A glutamine on a helix of the target met the binder in two ways, packing against an aromatic side chain and hydrogen bonding to the backbone of a strand. Around it lay a hydrophobic patch, several acidic side chains and a loop proline. The target was the enamine deaminase RidA (YjgF/YER057c/UK114 family) from Sordariomycetes, and the binder was an 84-residue minibinder. All structures and effects on binding described here were inferred by computation, not observed.

Target sequence: MAHLQYFTYPDFGVVLGDQSYYSQAVRIGDRIECSGQGGWDPTSGEISTDLAAEVERAFANVELALKTAGGQGWSQVYKVNLFYLELTEELGSVWRETMAKWCPDHRPILTATAAASLAVPGMHVEIEVAADLAAGGTSQSTIR

Starting binder: SAVRRQVAAILRMARRQAKGNSRDRRAYRALRRFLYRALRLAADADVTYEDTIEVPFSTGTTAHAKFVRRGRRPPFLYFYMRKR

In silico complex, binder last:
Amino acid sequence: MAHLQYFTYPDFGVVLGDQSYYSQAVRIGDRIECSGQGGWDPTSGEISTDLAAEVERAFANVELALKTAGGQGWSQVYKVNLFYLELTEELGSVWRETMAKWCPDHRPILTATAAASLAVPGMHVEIEVAADLAAGGTSQSTIR
Amino acid sequence: SAVRRQVAAILRMARRQAKGNSRDRRAYRALRRFLYRALRLAADADVTYEDTIEVPFSTGTTAHAKFVRRGRRPPFLYFYMRKR
Repeated sequence: MAHLQYFTYPDFGVVLGDQSYYSQAVRIGDRIECSGQGGWDPTSGEISTDLAAEVERAFANVELALKTAGGQGWSQVYKVNLFYLELTEELGSVWRETMAKWCPDHRPILTATAAASLAVPGMHVEIEVAADLAAGGTSQSTIR
Repeated sequence: SAVRRQVAAILRMARRQAKGNSRDRRAYRALRRFLYRALRLAADADVTYEDTIEVPFSTGTTAHAKFVRRGRRPPFLYFYMRKR
């Protein structure tokens, strides 16, 4: 078996992983890398038609993937790739507000790229992240 | 198997979507029949089969599933939910 651990959150995470042969996150030493997360409800698979709600869910799914892999969530994210269908004023505003909400104490590096389409019908955004387990308060290092 | 895991997950998701009314019970049962057929066909290497189902729930969400079996190729089950 490879020394890397792969993680998948239940329900829609299992569905996506099995239909497209992938995992939601991988742990590489003190880092976690996540597959791109869309705005699907992880227990129903539904994607909201409201952009702000879709983006909020995508952020929650990133946090879910990170926690599934043993991380603390967005506080440990240092790198973000945003994929979008169309860069509207609404998306820019929603993105900035949502990033500030989930990452109030730091600003990850960012690349944002337009895509011709995204894999699940109804998606307008997809978020890929990398995280460092030593960041975000270093709870593993509190063992005295 | 991958198809067995998918079927189990899809049925849990659909159960949460279905309300306690006859329309949604019927919708859930139709999806379950499709998925169990897909599971049976996934084990049969000599079958060529393709089918889709669209199952609307009273919530306004529709479940979409597609199953493909082409002889000895790996079976493929695709699923998503859409509200429109």

The binder's first helix lay against target Asp11, Phe12, Val14, Asp18, Thr43 and Ser44. Its third strand met target Val15, Glu46, Pro121 and that glutamine, Gln19. Each mutant was made from, and compared with, the template, meaning the best design up to that point.

## Mutant 1

The swaps p.Gln17Ser/p.Thr52Lys were predicted to strengthen binding, and both entered the template. On the binder's first helix, Gln17 had only grazed target Ser44 and Glu46, whereas the shorter serine hydrogen bonded to Glu46. Binder Thr61 gained packing on that glutamate as Lys83 lost it, and binder Arg82 settled against target Pro121. Position 52, on the first strand, made no lasting contact before or after, so the serine was the likelier cause, though it was not tested alone.

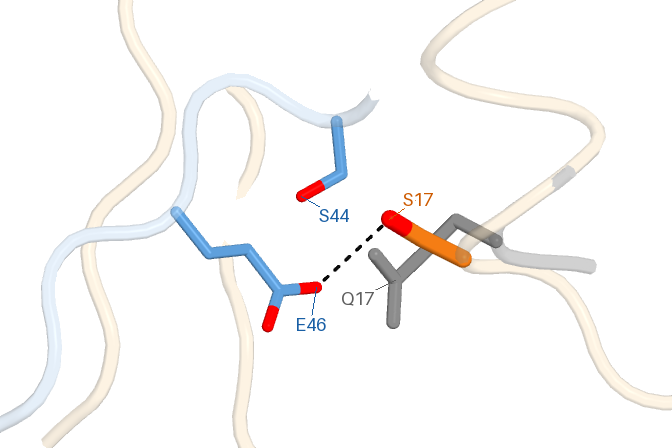
The p.Gln17Ser swap beside target Ser44 and Glu46, with the old side chain gray, the new one orange and target residues blue. Dashes in these pictures mark polar contacts in a single prediction; only those that persist from model to model count as bonds in the text.

## Mutant 2

Weaker binding was predicted for p.Arg16Gln/p.Ser17Asn. Binder Arg16 had formed a salt bridge with target Asp11, packed on Thr43 and hydrogen bonded to its backbone, but the shorter, neutral glutamine hardly reached Thr43. Asparagine at binder position 17 gave up the hydrogen bond to target Glu46. Either loss could have loosened this end of the helix.

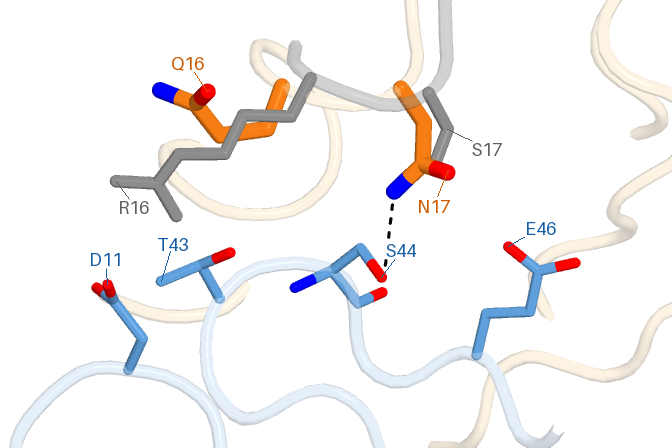
The p.Arg16Gln/p.Ser17Asn swaps with target Asp11, Thr43, Ser44 and Glu46.

## Mutant 3

With p.Ala9Ile/p.Lys19Gly, binding was predicted to strengthen, and the pair was carried forward. Isoleucine kept the alanine's contacts with target Asp11 and Val14 and also reached Val15, plausibly burying more hydrophobic surface. Binder Arg5 gained packing on target Val14, although binder Met13 lost target Asp11 and Thr43. Binder loop position 19 had no stable contact either way, but an indirect contribution could not be excluded.

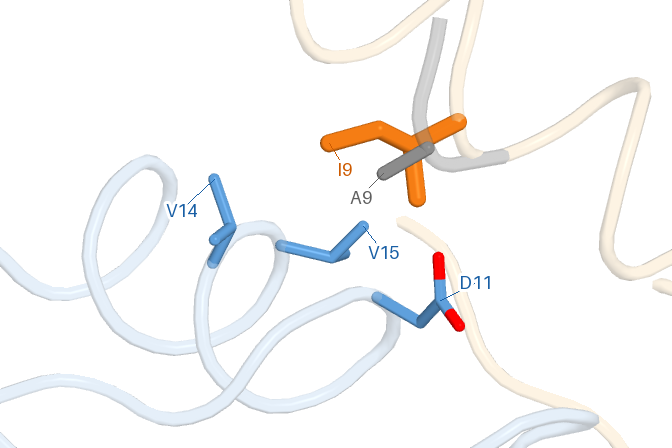
The p.Ala9Ile swap with target Asp11, Val14 and Val15.

## Mutant 4

The pair p.Tyr78Leu/p.Tyr80Phe was predicted to weaken binding. On the binder's third strand, Tyr78 had rested against target Gln19, which leucine only brushed. Phenylalanine at position 80 still lay on target Pro121. The contacts therefore pointed to position 78, without ruling out a cost from the hydroxyl removed at 80.

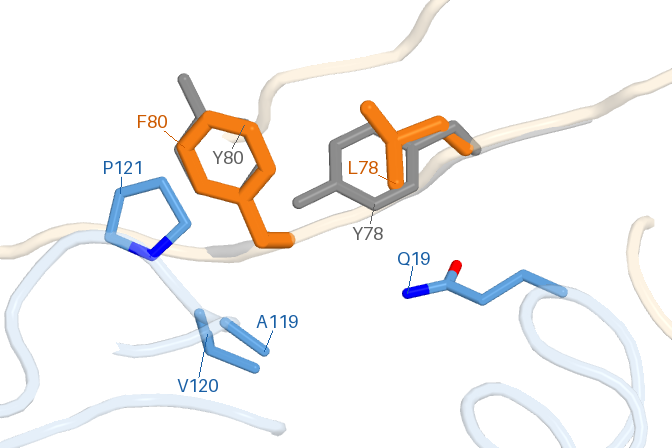
The p.Tyr78Leu/p.Tyr80Phe swaps with target Gln19, Ala119, Val120 and Pro121.

## Mutant 5

Predicted binding weakened sharply with p.Ile10Leu/p.Tyr78Phe. Binder Phe78 still packed on target Gln19, though it lacked the tyrosine's hydroxyl. In the first helix, Leu10 pressed on target Val15, which isoleucine had scarcely touched, while binder Phe79 lost its own contact with that valine. The leucine may have displaced the ring, but its effect could not be separated from that of the missing hydroxyl.

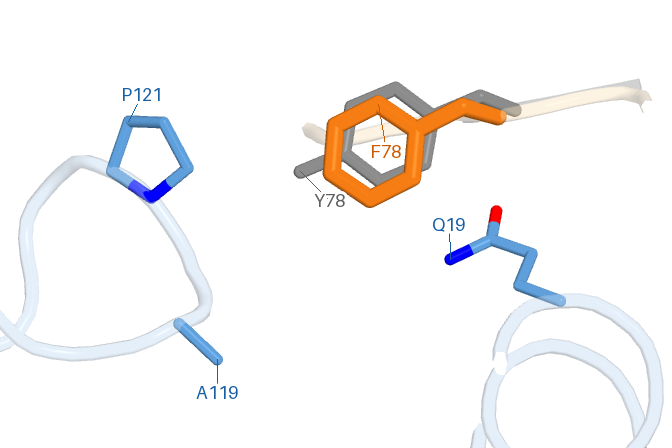
The p.Tyr78Phe swap with target Gln19, Ala119 and Pro121.

## Mutant 6

Together, p.Tyr78Gln/p.Lys83Met were predicted to weaken binding greatly. The binder could no longer be placed reliably, so its new contacts were unknown. The swaps removed both the ring that had lain on target Gln19 and the positive charge that had paired with target Glu46, and either might have mattered.

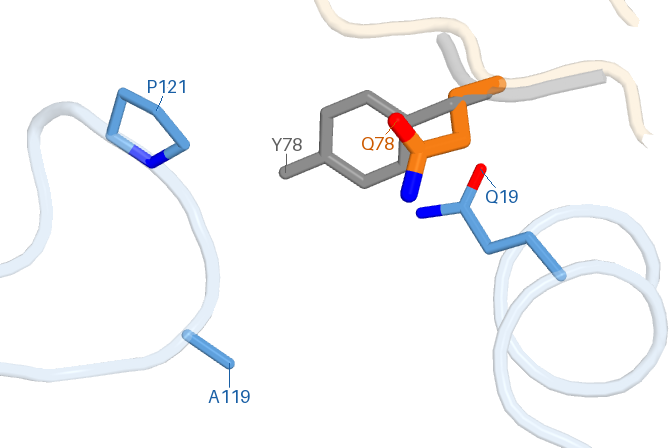
The p.Tyr78Gln swap, laid onto the template's pose, with target Gln19, Ala119 and Pro121.

## Mutant 7

On its own, p.Phe79Leu was predicted to weaken binding severely, leaving the bound arrangement uncertain. Binder Phe79 had packed on target Val15 while its backbone hydrogen bonded to Gln19. Leucine is also hydrophobic, so the result suggested that the particular size and flat shape of the phenyl ring helped seat the strand.

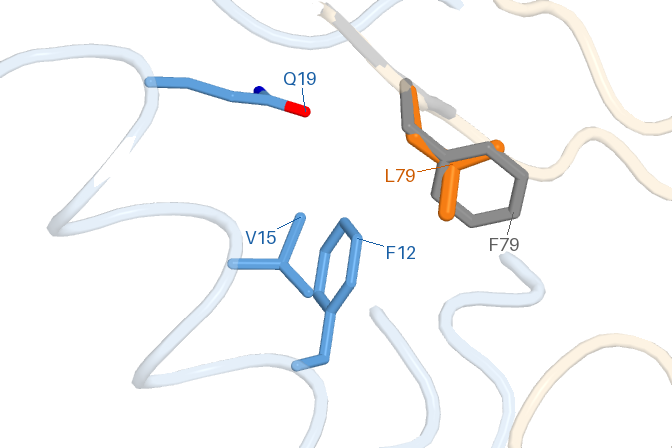
The p.Phe79Leu swap with target Phe12, Val15 and Gln19.

## Mutant 8

Much weaker binding was predicted for p.Arg32Glu/p.Tyr78Gln, and no trustworthy complex emerged. Binder Arg32, on the second helix, had made no persistent target contact, although reversing its charge could have affected the fold. As in mutant 6, glutamine had replaced the ring that met target Gln19, making that shared swap the stronger suspect.

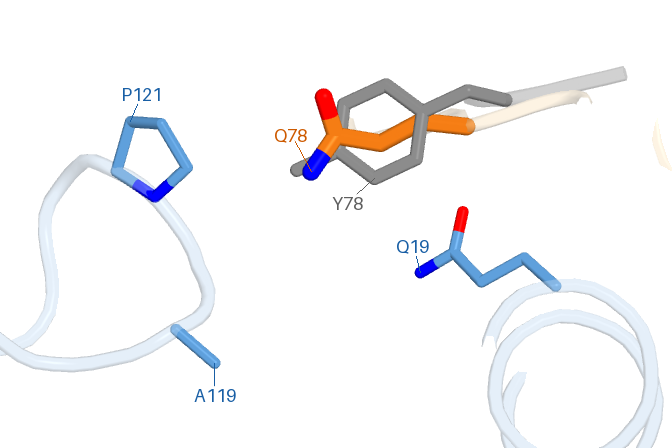
The p.Tyr78Gln swap with target Gln19, Ala119 and Pro121.

## Mutant 9

The swaps p.Phe79Trp/p.Tyr80Phe were predicted to weaken binding markedly. Binder Trp79 kept the contacts with target Val15 and Gln19 and added Phe12, while binder Phe80 stayed on target Pro121. The only loss was the packing of binder Met81 on target Gly45, so the contacts explained little of the drop. The bulkier indole may have nudged the strand out of place.

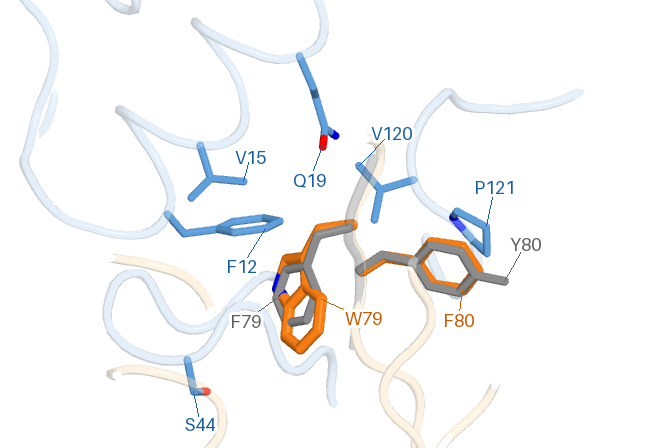
The p.Phe79Trp/p.Tyr80Phe swaps with target Phe12, Val15, Gln19 and Pro121.

## Mutant 10

For p.Phe79Trp/p.Tyr80Val, the prediction was far weaker binding, with no dependable placement on the target. This differed from mutant 9 only in having valine for phenylalanine at binder position 80. The comparison suggested that a ring against target Pro121 helped hold the pose, as aromatic faces often stack well on proline.

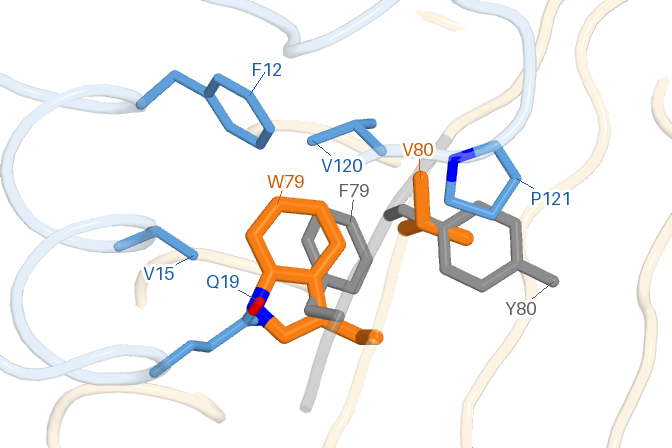
The p.Phe79Trp/p.Tyr80Val swaps with target Phe12, Val15, Gln19 and Pro121.

## Mutant 11

Combining p.Ser17Asn/p.Tyr78Leu was predicted to weaken binding substantially. Binder Leu78 did pack on target Gln19 here, but binder Asn17 only skimmed target Ser44 and Glu46. The serine's hydrogen bond to that glutamate was gone, as was packing on it by binder Thr61. Each swap had appeared in another unfavorable pair, so their costs may have added up.

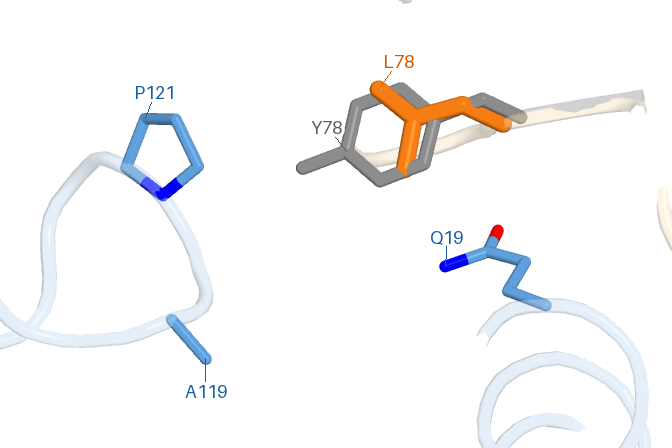
The p.Tyr78Leu swap with target Gln19, Ala119 and Pro121.

## Mutant 12

Binding was predicted to weaken with p.Ser17Met/p.Tyr78Met. Binder Met78 preserved packing on target Gln19, but Met17 had no hydroxyl to offer target Glu46. Along the helix, binder Ile10 gained target Val15, and binder Met13 replaced Arg16 in packing on target Thr43. These gains apparently did not make up for the lost hydrogen bond and ring.

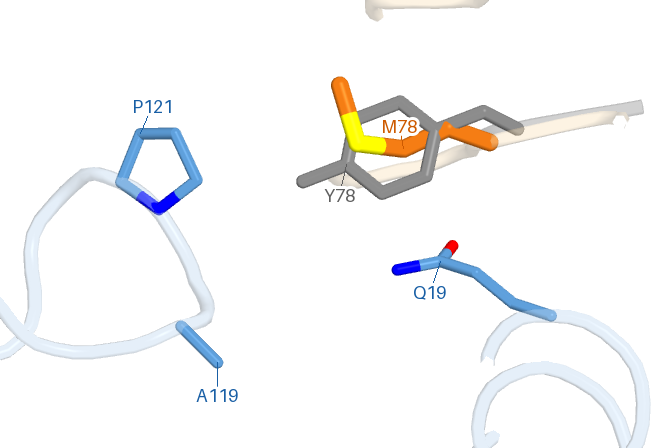
The p.Tyr78Met swap with target Gln19, Ala119 and Pro121.

## Mutant 13

The pair p.Ser17Lys/p.Thr61His was predicted to weaken binding greatly. Binder Lys17 packed on target Ser44 and formed a salt bridge with Glu46, while His61, on the binder's second strand, kept the threonine's contacts with that glutamate. Binder Lys83, however, lost its own bridge to it. Larger side chains may have competed for one carboxylate, though the contacts alone did not account for so large an effect.

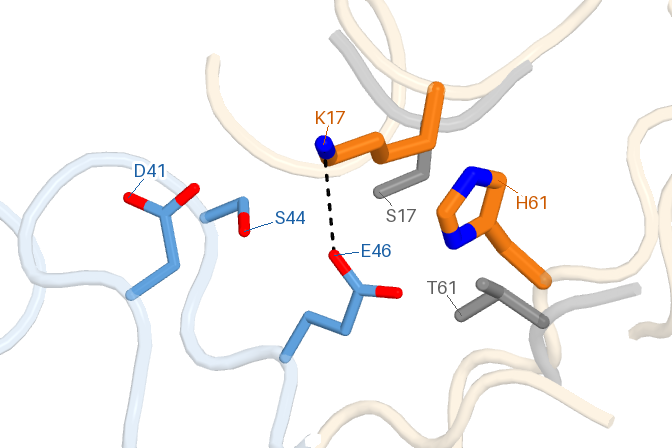
The p.Ser17Lys/p.Thr61His swaps with target Asp41, Ser44 and Glu46.

## Mutant 14

The single swap p.Met81Leu was predicted to weaken binding. From the third strand, methionine had lain across target Gly45 and Glu46, whereas leucine reached only Glu46. Binder Thr61 and Phe79 also lost packing on target Glu46 and Val15, respectively. A flexible, unbranched chain probably fitted better against the exposed backbone at the glycine.

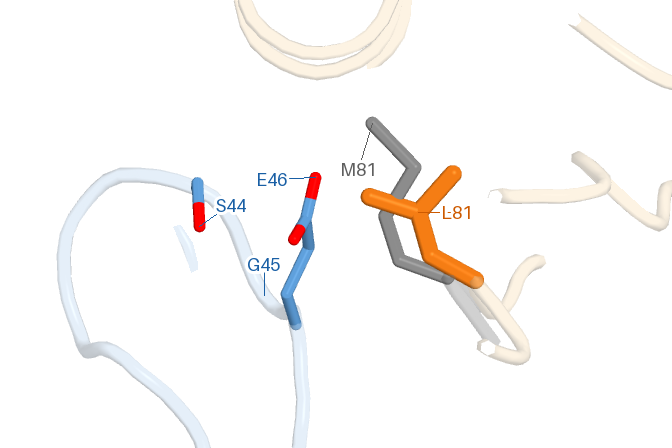
The p.Met81Leu swap with target Ser44, Gly45 and Glu46.

## Mutant 15

Stronger binding was predicted for p.Gln6Met, which joined the template. On the first helix, glutamine had packed only on target Asp18, and methionine kept that contact while extending to Gln19. Similar in length but nonpolar, it could plausibly cover the carbon portions of those residues without the cost of stripping water from an amide.

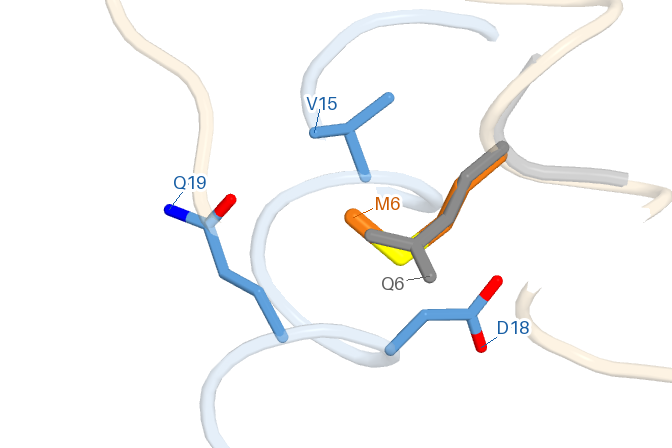
The p.Gln6Met swap with target Val15, Asp18 and Gln19.

## Mutant 16

Predicted binding fell steeply with p.Leu77Ser. Old and new side chains alike made only glancing contact with target Gln19, so direct contacts did not explain it. Binder Ala2 lost target Asp18 while binder Met6 gained target Val15, hinting at a shifted helix. The leucine may have supported the binder's own fold in a way a small polar residue could not.

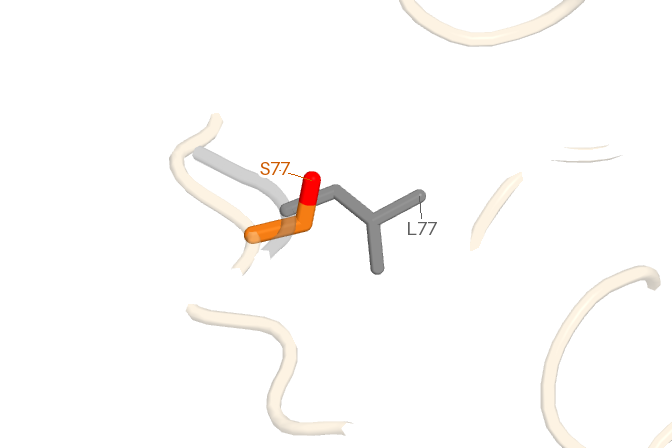
The p.Leu77Ser swap, with no target residue near enough to be drawn.

## Mutant 17

The swap p.Tyr80Arg was predicted to weaken binding drastically, and the binder's position became uncertain. A flexible, charged chain had replaced the ring that rested on target Pro121. This fitted the earlier signs that binder position 80 needed an aromatic face, since mutants with phenylalanine had kept a pose and the one with valine had not.

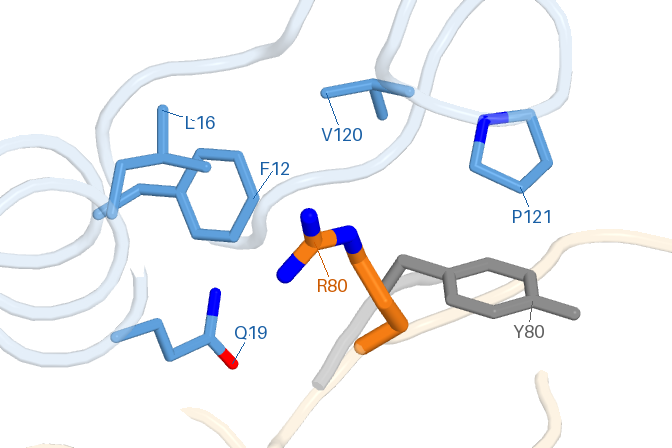
The p.Tyr80Arg swap with target Phe12, Leu16, Gln19, Val120 and Pro121.

## What the predictions favored

The best design was mutant 15, carrying p.Gln6Met/p.Ala9Ile/p.Gln17Ser/p.Lys19Gly/p.Thr52Lys. It was predicted to bind far more strongly than the starting binder, through a confidently modelled interface.

Final binder: SAVRRMVAIILRMARRSAGGNSRDRRAYRALRRFLYRALRLAADADVTYEDKIEVPFSTGTTAHAKFVRRGRRPPFLYFYMRKR

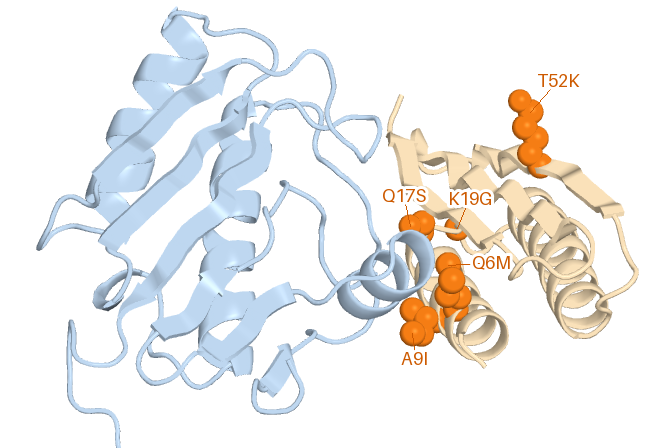
The whole final complex, with the target pale blue, the binder pale orange and side chains that differ from the start as orange spheres.

On the binder's first helix, the predictions favored nonpolar side chains with enough reach: Met6 against target Asp18 and Gln19, and Ile9 over target Val14 and Val15. Around them, positive charges met the target's acids, with binder Arg5 paired to target Asp18, and binder Arg12 and Arg16 to target Asp11. Target Glu46 was best served by the small hydroxyl side chains of binder Ser17 and Thr61, together with a salt bridge from Lys83.

On the third strand, they favored binder Tyr78 on target Gln19, Phe79 on target Val15, Tyr80 on target Pro121 and Met81 across target Gly45 and Glu46. In the final model, binder Tyr78 also hydrogen bonded to the backbone of target Ala119. That may explain why every mutant replacing it fared worse, although it was never swapped alone.

The predictions argued against shrinking or enlarging binder Phe79, removing the ring at 80, branching the side chain at 81, crowding target Glu46 with longer residues, or trading binder Leu77 for a small polar residue merely because it made so little contact with the target.